# Substitutions in a minibinder against a putative Bacteroidota endonuclease

The binder covered a mixed surface of helices, strand and loops on its target, a putative endonuclease from Bacteroidota. Aromatic and aliphatic side chains lay there among lysines, arginines and glutamates, next to a loop with backbone groups available for hydrogen bonding.

Target sequence, possibly one domain of the protein: MSSYNFYTYILTNKSKRVLYTGITNNLERRLYEHYTGADQPNSFTHKYQCYYLIWFERYQHVQQAIDREKEIKGWLRKKKVGLIGETNPDWRFLNEDIVEWPPSK

Starting sequence of the 88-residue minibinder: MTREELIELIKAGKKKALEVLKDNLEKEGINAKILKVYGYIDKYEEGIYMFGFVAIYEDENGNIEFNFNPDYVLLDEEDAEFILSLIQ

Predicted structure:
């Protein structure tokens, strides 16, 4: 079961003005990496401090997650806002549901 | 990929990202001022990196918005490092 976990997700910054769409096979690890910047100091998410999770969806097969991520990534903001509002109308930061947040040592 | 292919990827990707944004804005009837288009590298998984483009635009209300080109390329670490050296 866990070997077939692929996630498409949306991050935002603290002010909720920047929306970044990503994909991963390990959401806990990826949230940690976005927060610390250890994986890529020049990444978009590090540059814009965009590490608050506001939406995600799990898939069993990687191609499903890739296809969804490409679709969402190309949307203008209005469509992303609509998608987020379907499951997270309060735009609550979901990080603590997934991983200890903020990450500690 | 060869270094020449990677350089062409940067040039073509920037042009394509601009075209995609303009098409999307036209479809939605949004009059916007395009401010910047730039490339980025993000980790996809261990040893595999995503290279794509993002456009920044200002809408009619003055809001700053980000639009990602849905077409991106997966690169190994060596190719990603070369791209990073060029897109700074």
């Amino acid at each position: 079961m866990s070997s077939y976990n692929f996630y498409t997700y949306i991050l935002t910054n603290k002010s909720k003005r920047v929306l970044y769409t990503g994909i991963t096979n390990n959401l806990e690890r990826r949230l940690y990496e976005h927060y610390t910047g250890a994986d890529q100091p020049n990444s978009f998410t590090h540059k814009y401090q965009c590490y608050y999770l506001i939406w995600f969806e799990r898939y069993q097969h990687v191609q499903q997650a890739i296809d969804r991520e490409k679709e969402i990534k190309g949307w203008l903001r209005k469509k992303k806002v609509g998608l987020i509002g379907e499951t997270n109308p309060d735009w609550r930061f979901l990080n603590e549901d997934i991983v200890e947040w903020p990450p500690s040592k | 990929m060869t270094r020449e292919e990677l350089i062409e990827l940067i040039k073509a990707g920037k042009k394509k990202a601009l075209e995609v944004l303009k098409d999307n804005l036209e479809k939605e009837g949004i009059n916007a001022k395009i401010l910047k288009v730039y490339g980025y590298i993000d980790k996809y998984e261990e040893g595999i990196y995503m290279f794509g483009f993002v456009a920044i635009y200002e809408d009619e209300n003055g809001n700053i918005e980000f639009n990602f080109n849905p077409d991106y390329v997966l690169l190994d670490e060596e190719d990603a490092e070369f791209i990073l050296s060029l897109i700074q």

All structures and binding effects were computed, so experiments might show something different.

In the starting model, binder F66 and F68, on the third strand, lay against a patch formed by target V18, Y20, F44, Y48 and K73. Binder N24 and N67 hydrogen-bonded to the target backbone just before L76, while binder K43 formed a salt bridge with target E33. Each mutant was made from and compared with the template, meaning the best design up to that point.

## Y40E + F66E

The double mutant Y40E + F66E scored below the starting design. Binder Y40, on the first strand, had hydrogen-bonded to target K73, and binder F66 had rested on target V18, F44 and Y48. The mutant could not be placed reliably, so its contacts were unknown. Either exchange of a ring for a carboxylate could have been responsible.

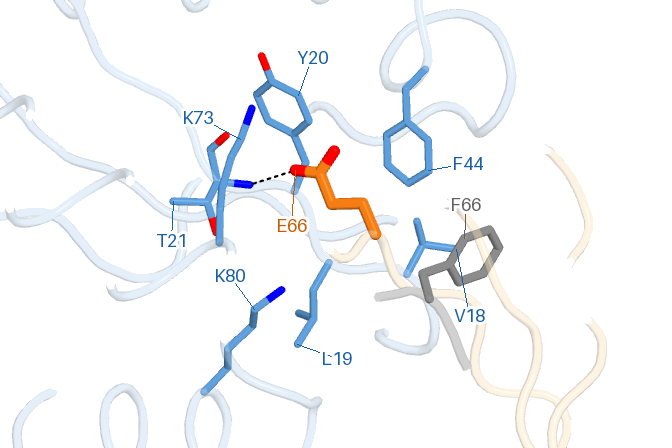
F66E near target V18, Y20 and F44, with the old side chain in gray, the new one in orange and target residues in blue. In every panel, a dashed line is a polar contact in that particular model; the text follows the consensus of the predictions, so the two can differ.

## F68S

F68S gave a predicted loss. The binder's phenyl ring had sat against target Y20, F44 and K73, and with serine no dependable binding geometry emerged. A small polar side chain probably could not cover the aromatic rings and the hydrocarbon stem of the lysine.

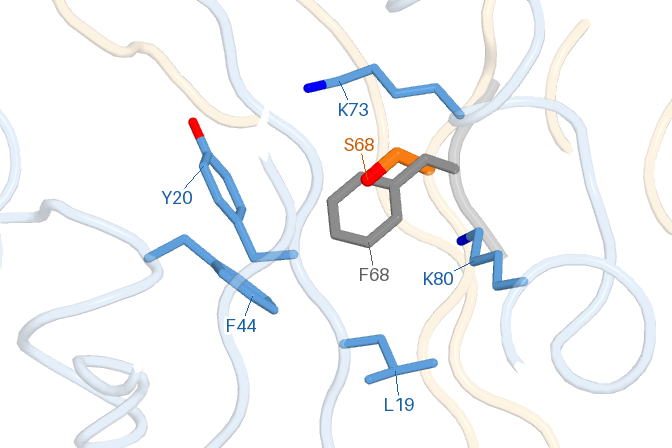
F68S beside target Y20, F44 and K73.

## M50E + F66Y

The calculation strongly favored M50E + F66Y, which became the template. On the binder's second strand, M50 had only grazed target E69 and K73, whereas E50 formed a salt bridge with K73 despite the nearby negative charge of E69. Binder Y66 kept the contacts of phenylalanine with target V18, F44 and Y48. Elsewhere, binder D42 gained a salt bridge with target R30 and lost its packing against S43. The new charge pairs offered a plausible explanation, but neither substitution was tested alone.

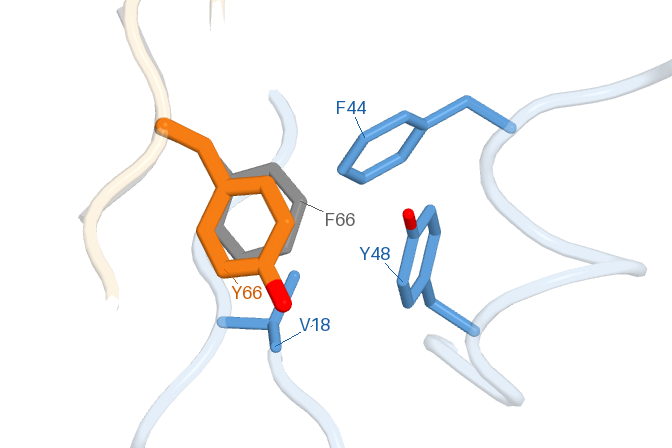
F66Y with target V18, F44 and Y48.

## F68V

F68V scored far below the new template. Without the binder ring that had met target Y20, F44 and K73, the model found no convincing arrangement of the complex. Valine is nonpolar but short and branched, which suggested that this site required reach and shape as well as hydrophobicity.

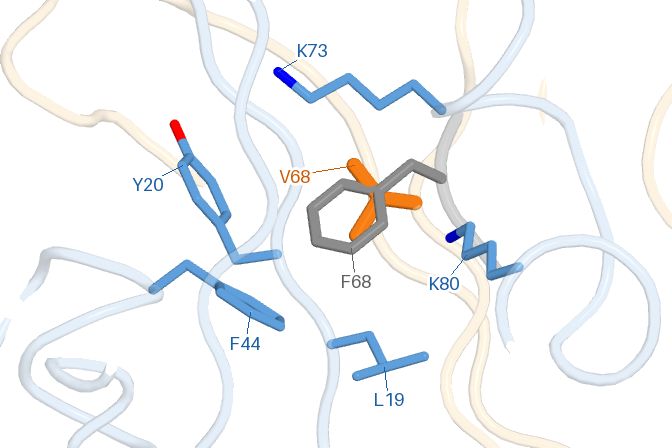
F68V shown against target Y20, F44 and K73.

## L21Y

A large predicted loss followed L21Y, in the binder's first helix. Leucine had been in marginal contact with target L76, and tyrosine found no consistent partner. Binder N24 and N67 both lost their hydrogen bonds to the backbone of target G74, and N24 also left L76. New contacts from binder L25 to target L76 and from the binder K43 backbone to target Q40 did not compensate. The bulkier ring may have disturbed how the helix sat against the target loop.

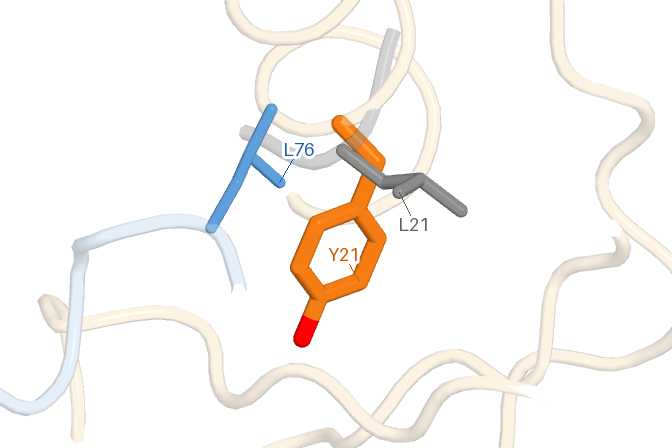
L21Y and target L76.

## F68Y

F68Y was strongly disfavored by the calculation. Binder Y68 still lay against target Y20, F44 and K73, and it added a hydrogen bond between its backbone and that of K73. These contacts did not explain the loss. One possibility was the cost of taking a hydroxyl out of water and into a closely packed site.

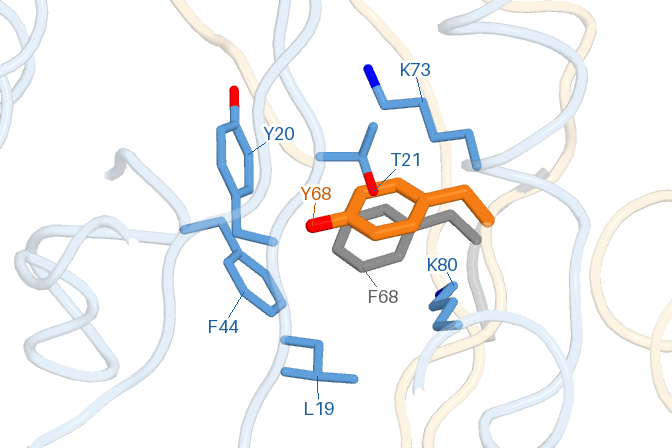
F68Y among target L19, Y20, F44 and K73.

## L25Q

The first-helix mutant L25Q scored far below the template. Binder L25 had lightly brushed target L76, whereas glutamine made no persistent contact, and binder I30 now met L76. Binder D42 exchanged its salt bridge with target R30 for packing against S43 and a hydrogen bond to the F44 backbone. Since the original contact was so slight, leucine may have mattered chiefly by supporting the binder's own packing.

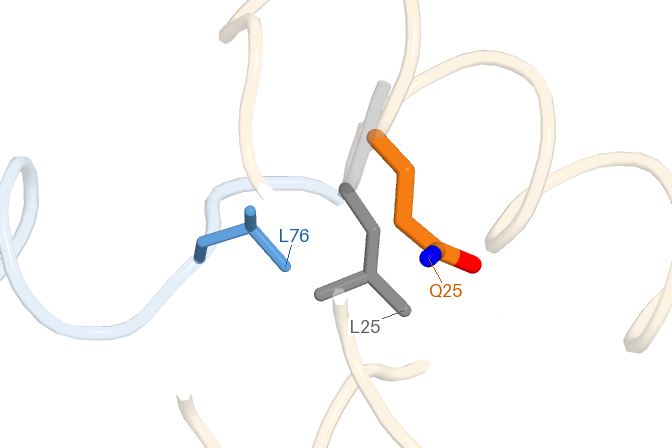
L25Q near target L76.

## Y66V + F68I

Together, Y66V + F68I produced a large predicted loss. Binder V66 reached only target F44, giving up V18 and Y48, while binder I68 retained target Y20, F44 and K73 as neighbors. Between them, binder N67 lost its hydrogen bond to target G74 and its contact with L76, although binder D42 regained target S43. The smaller, branched side chains may have changed the seating of the third strand, but their effects could not be separated.

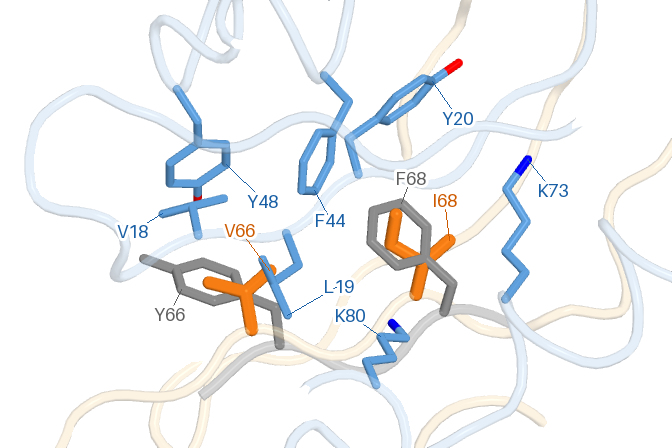
Y66V + F68I with target V18, Y20, F44, Y48 and K73.

## N67D

The calculation strongly disfavored N67D. Binder N67 had hydrogen-bonded to the backbone of target G74 and W75 and leaned on L76, but the mutant's position on the target was uncertain. Aspartate has nearly the same shape as asparagine, yet it is charged and cannot donate a side-chain hydrogen bond. It was therefore probably a poor partner for the loop's backbone carbonyls.

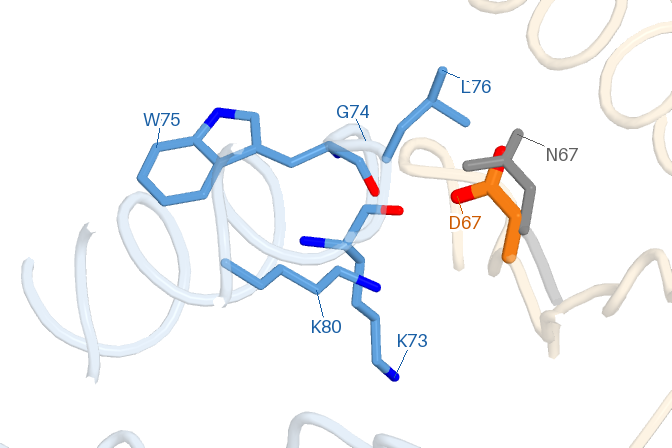
N67D beside target G74, W75 and L76.

## E28A + K43E

E28A + K43E scored far below the template. Binder E28, in the first helix, had touched target L76. Binder K43, on the first strand, had paired with target E33 and hydrogen-bonded through its backbone to R30. No trustworthy complex was obtained for the mutant. Repulsion between binder E43 and target E33 was a reasonable inference, though shortening residue 28 could also have contributed.

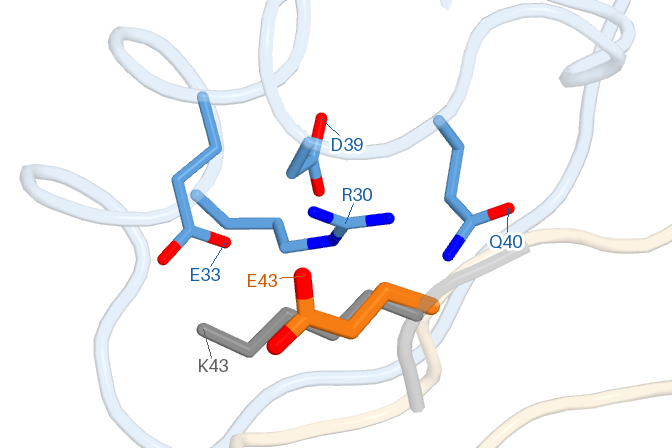
K43E near target R30 and E33, with the mutant superimposed on the template's pose.

## Y66E

Y66E brought a predicted gain and was carried forward. Where binder Y66 had covered target V18, F44 and Y48, glutamate kept V18 and formed a hydrogen bond to the backbone of L19. Binder D42 also recovered its contact with target S43. Position 66 apparently did not need a ring, perhaps because polar partners were within reach. This cast suspicion on Y40E in the earlier Y40E + F66E mutant, although the backgrounds differed.

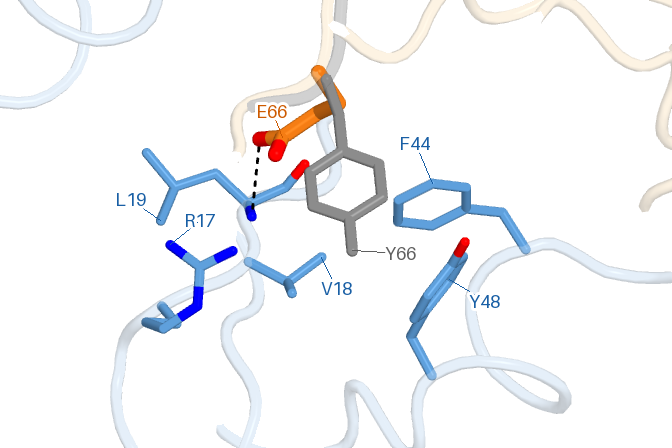
Y66E with target R17, V18, L19, F44 and Y48.

## I64Y

I64Y, on the third strand, was strongly disfavored relative to the updated template. Isoleucine had made no stable contact with the target, whereas tyrosine lay against target R17 and R77. Binder L25 gained target L76, and the backbones of binder K43 and N61 bonded to target Q40 and R17, respectively. However, binder D42, Y57 and E65 lost their respective contacts with target S43, L76 and R77. Accommodating the ring may have displaced more useful interactions than it created.

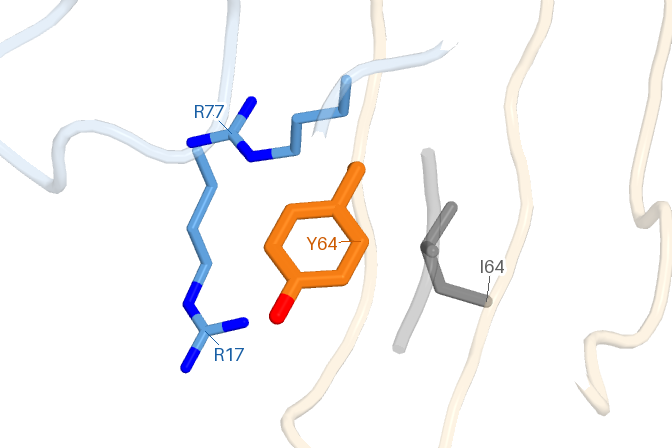
I64Y next to target R17 and R77.

## F68Y with E66 present

On the template carrying E66, F68Y again gave a large predicted loss. Binder F68 had still occupied the site formed by target Y20, F44 and K73, but this time the tyrosine mutant could not be positioned with confidence. The agreement across backgrounds suggested that the site did not readily accommodate the extra hydroxyl.

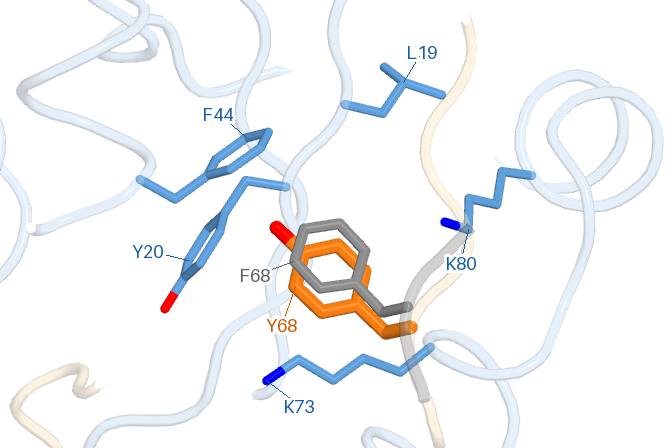
F68Y alongside target Y20, F44, K73 and K80.

## I56E

I56E scored above the template and replaced it. At this second-strand position, isoleucine and glutamate alike only skimmed target Y48. Binder L25 gained contact with target L76, while binder E66 lost its hydrogen bond to target L19. These small changes gave no clear reason for the gain.

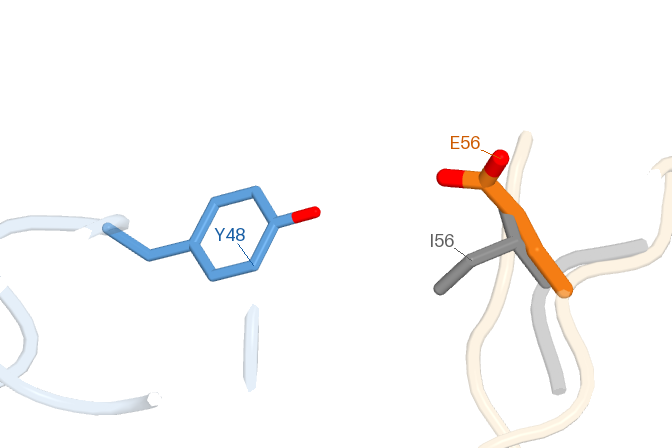
I56E and target Y48.

## Y40W

The predicted loss from Y40W was large. In this template, binder Y40 made only glancing contact with target F44 and K73, yet the tryptophan mutant had no well-defined binding mode. The larger indole may not have fitted at the interface or within the binder itself.

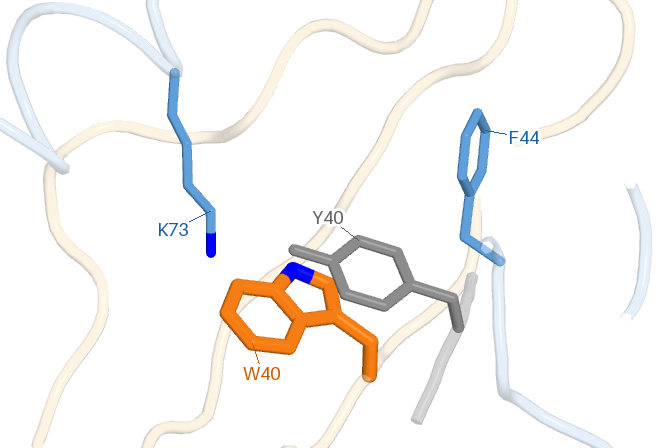
Y40W near target F44 and K73.

## K43S + E50A

K43S + E50A was strongly disfavored by the calculation. It removed the binder side chains that had formed salt bridges with target E33 and K73, respectively, and the modelled complex became unreliable. The result was consistent with a role for these charge pairs, without showing which mattered more.

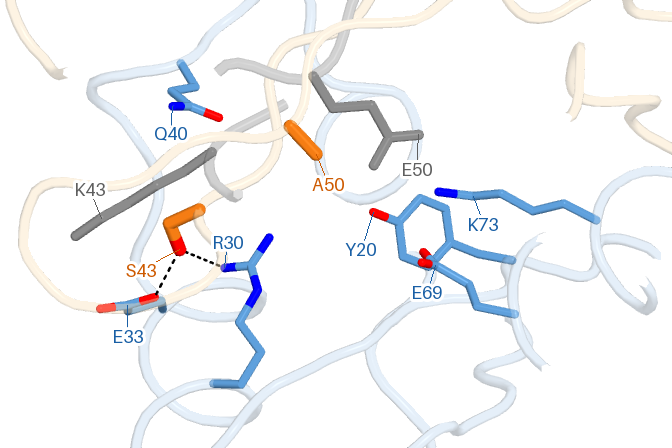
K43S + E50A with target R30, E33, E69 and K73.

## E66F

The reversion E66F scored about level with the template, which kept its glutamate. Binder E66 had by now formed a salt bridge with target R17. Phenylalanine instead restored the packing against target V18, F44 and Y48, while binder L25 lost contact with target L76. The charge pair and the nonpolar contacts appeared to be of similar value.

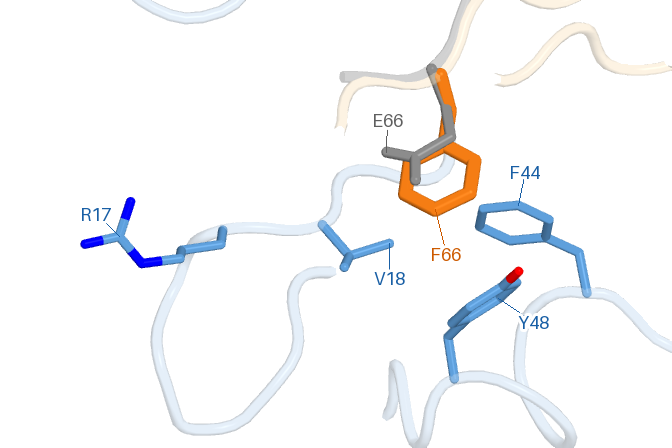
E66F among target R17, V18, F44 and Y48.

## Q88E

Q88E left the prediction essentially unchanged and was not retained. The binder's C-terminal glutamine had scarcely reached target N42, whereas glutamate rested against it, and binder Y49 gained contact with target Q40. These contacts with a target loop were perhaps too peripheral to matter.

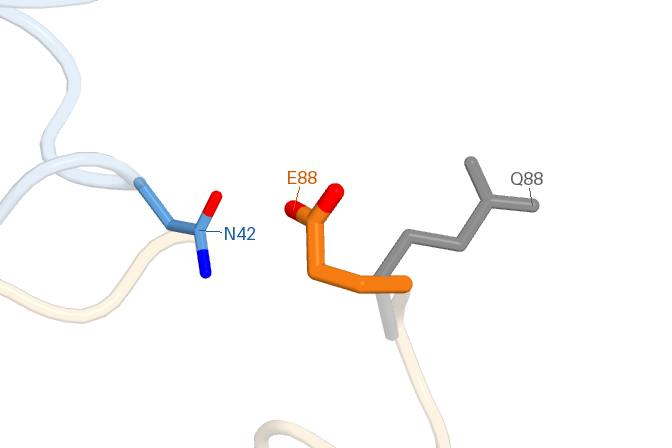
Q88E beside target N42.

## M50E + I56E + F66E and what the target favors

The best design came from the I56E step and differed from the start by M50E + I56E + F66E, with position 66 having passed through tyrosine. It scored far above the starting design, and its interface was predicted with confidence.

Final sequence: MTREELIELIKAGKKKALEVLKDNLEKEGINAKILKVYGYIDKYEEGIYEFGFVAEYEDENGNIEENFNPDYVLLDEEDAEFILSLIQ

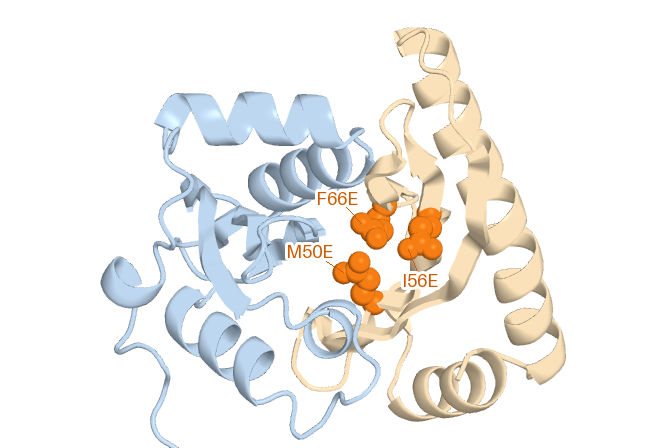
The whole final complex, with the target in pale blue, the binder in pale orange and the side chains that differ from the start as orange spheres.

The predictions favored a binder built around phenylalanine at position 68, against target Y20, F44 and K73, and asparagine at 67, bonded to the backbone of target G74 and W75. Binder N24, L25, E28 and Y57 surrounded target L76, and leucine was preferred at both 21 and 25. Binder D42 and Y72 added hydrogen bonds to target Y20 and E69, respectively, although neither was varied.

Complementary charges accompanied this core in the favored designs, with lysine at binder position 43 facing target E33 and glutamate at 50 facing target K73. Evidence for both came only from double mutants. Binder position 66 accepted either glutamate near target R17 or phenylalanine on the nonpolar patch, and glutamate was favored over isoleucine at 56.

The calculations argued against shrinking binder F68 or adding a hydroxyl to it, replacing the amide at 67 with a carboxylate, placing glutamine at 25, or removing the charges at 43 and 50 together. They also disfavored larger aromatic side chains at 21, 40 and 64, where little direct contact with the target did not mean that a position was free to change.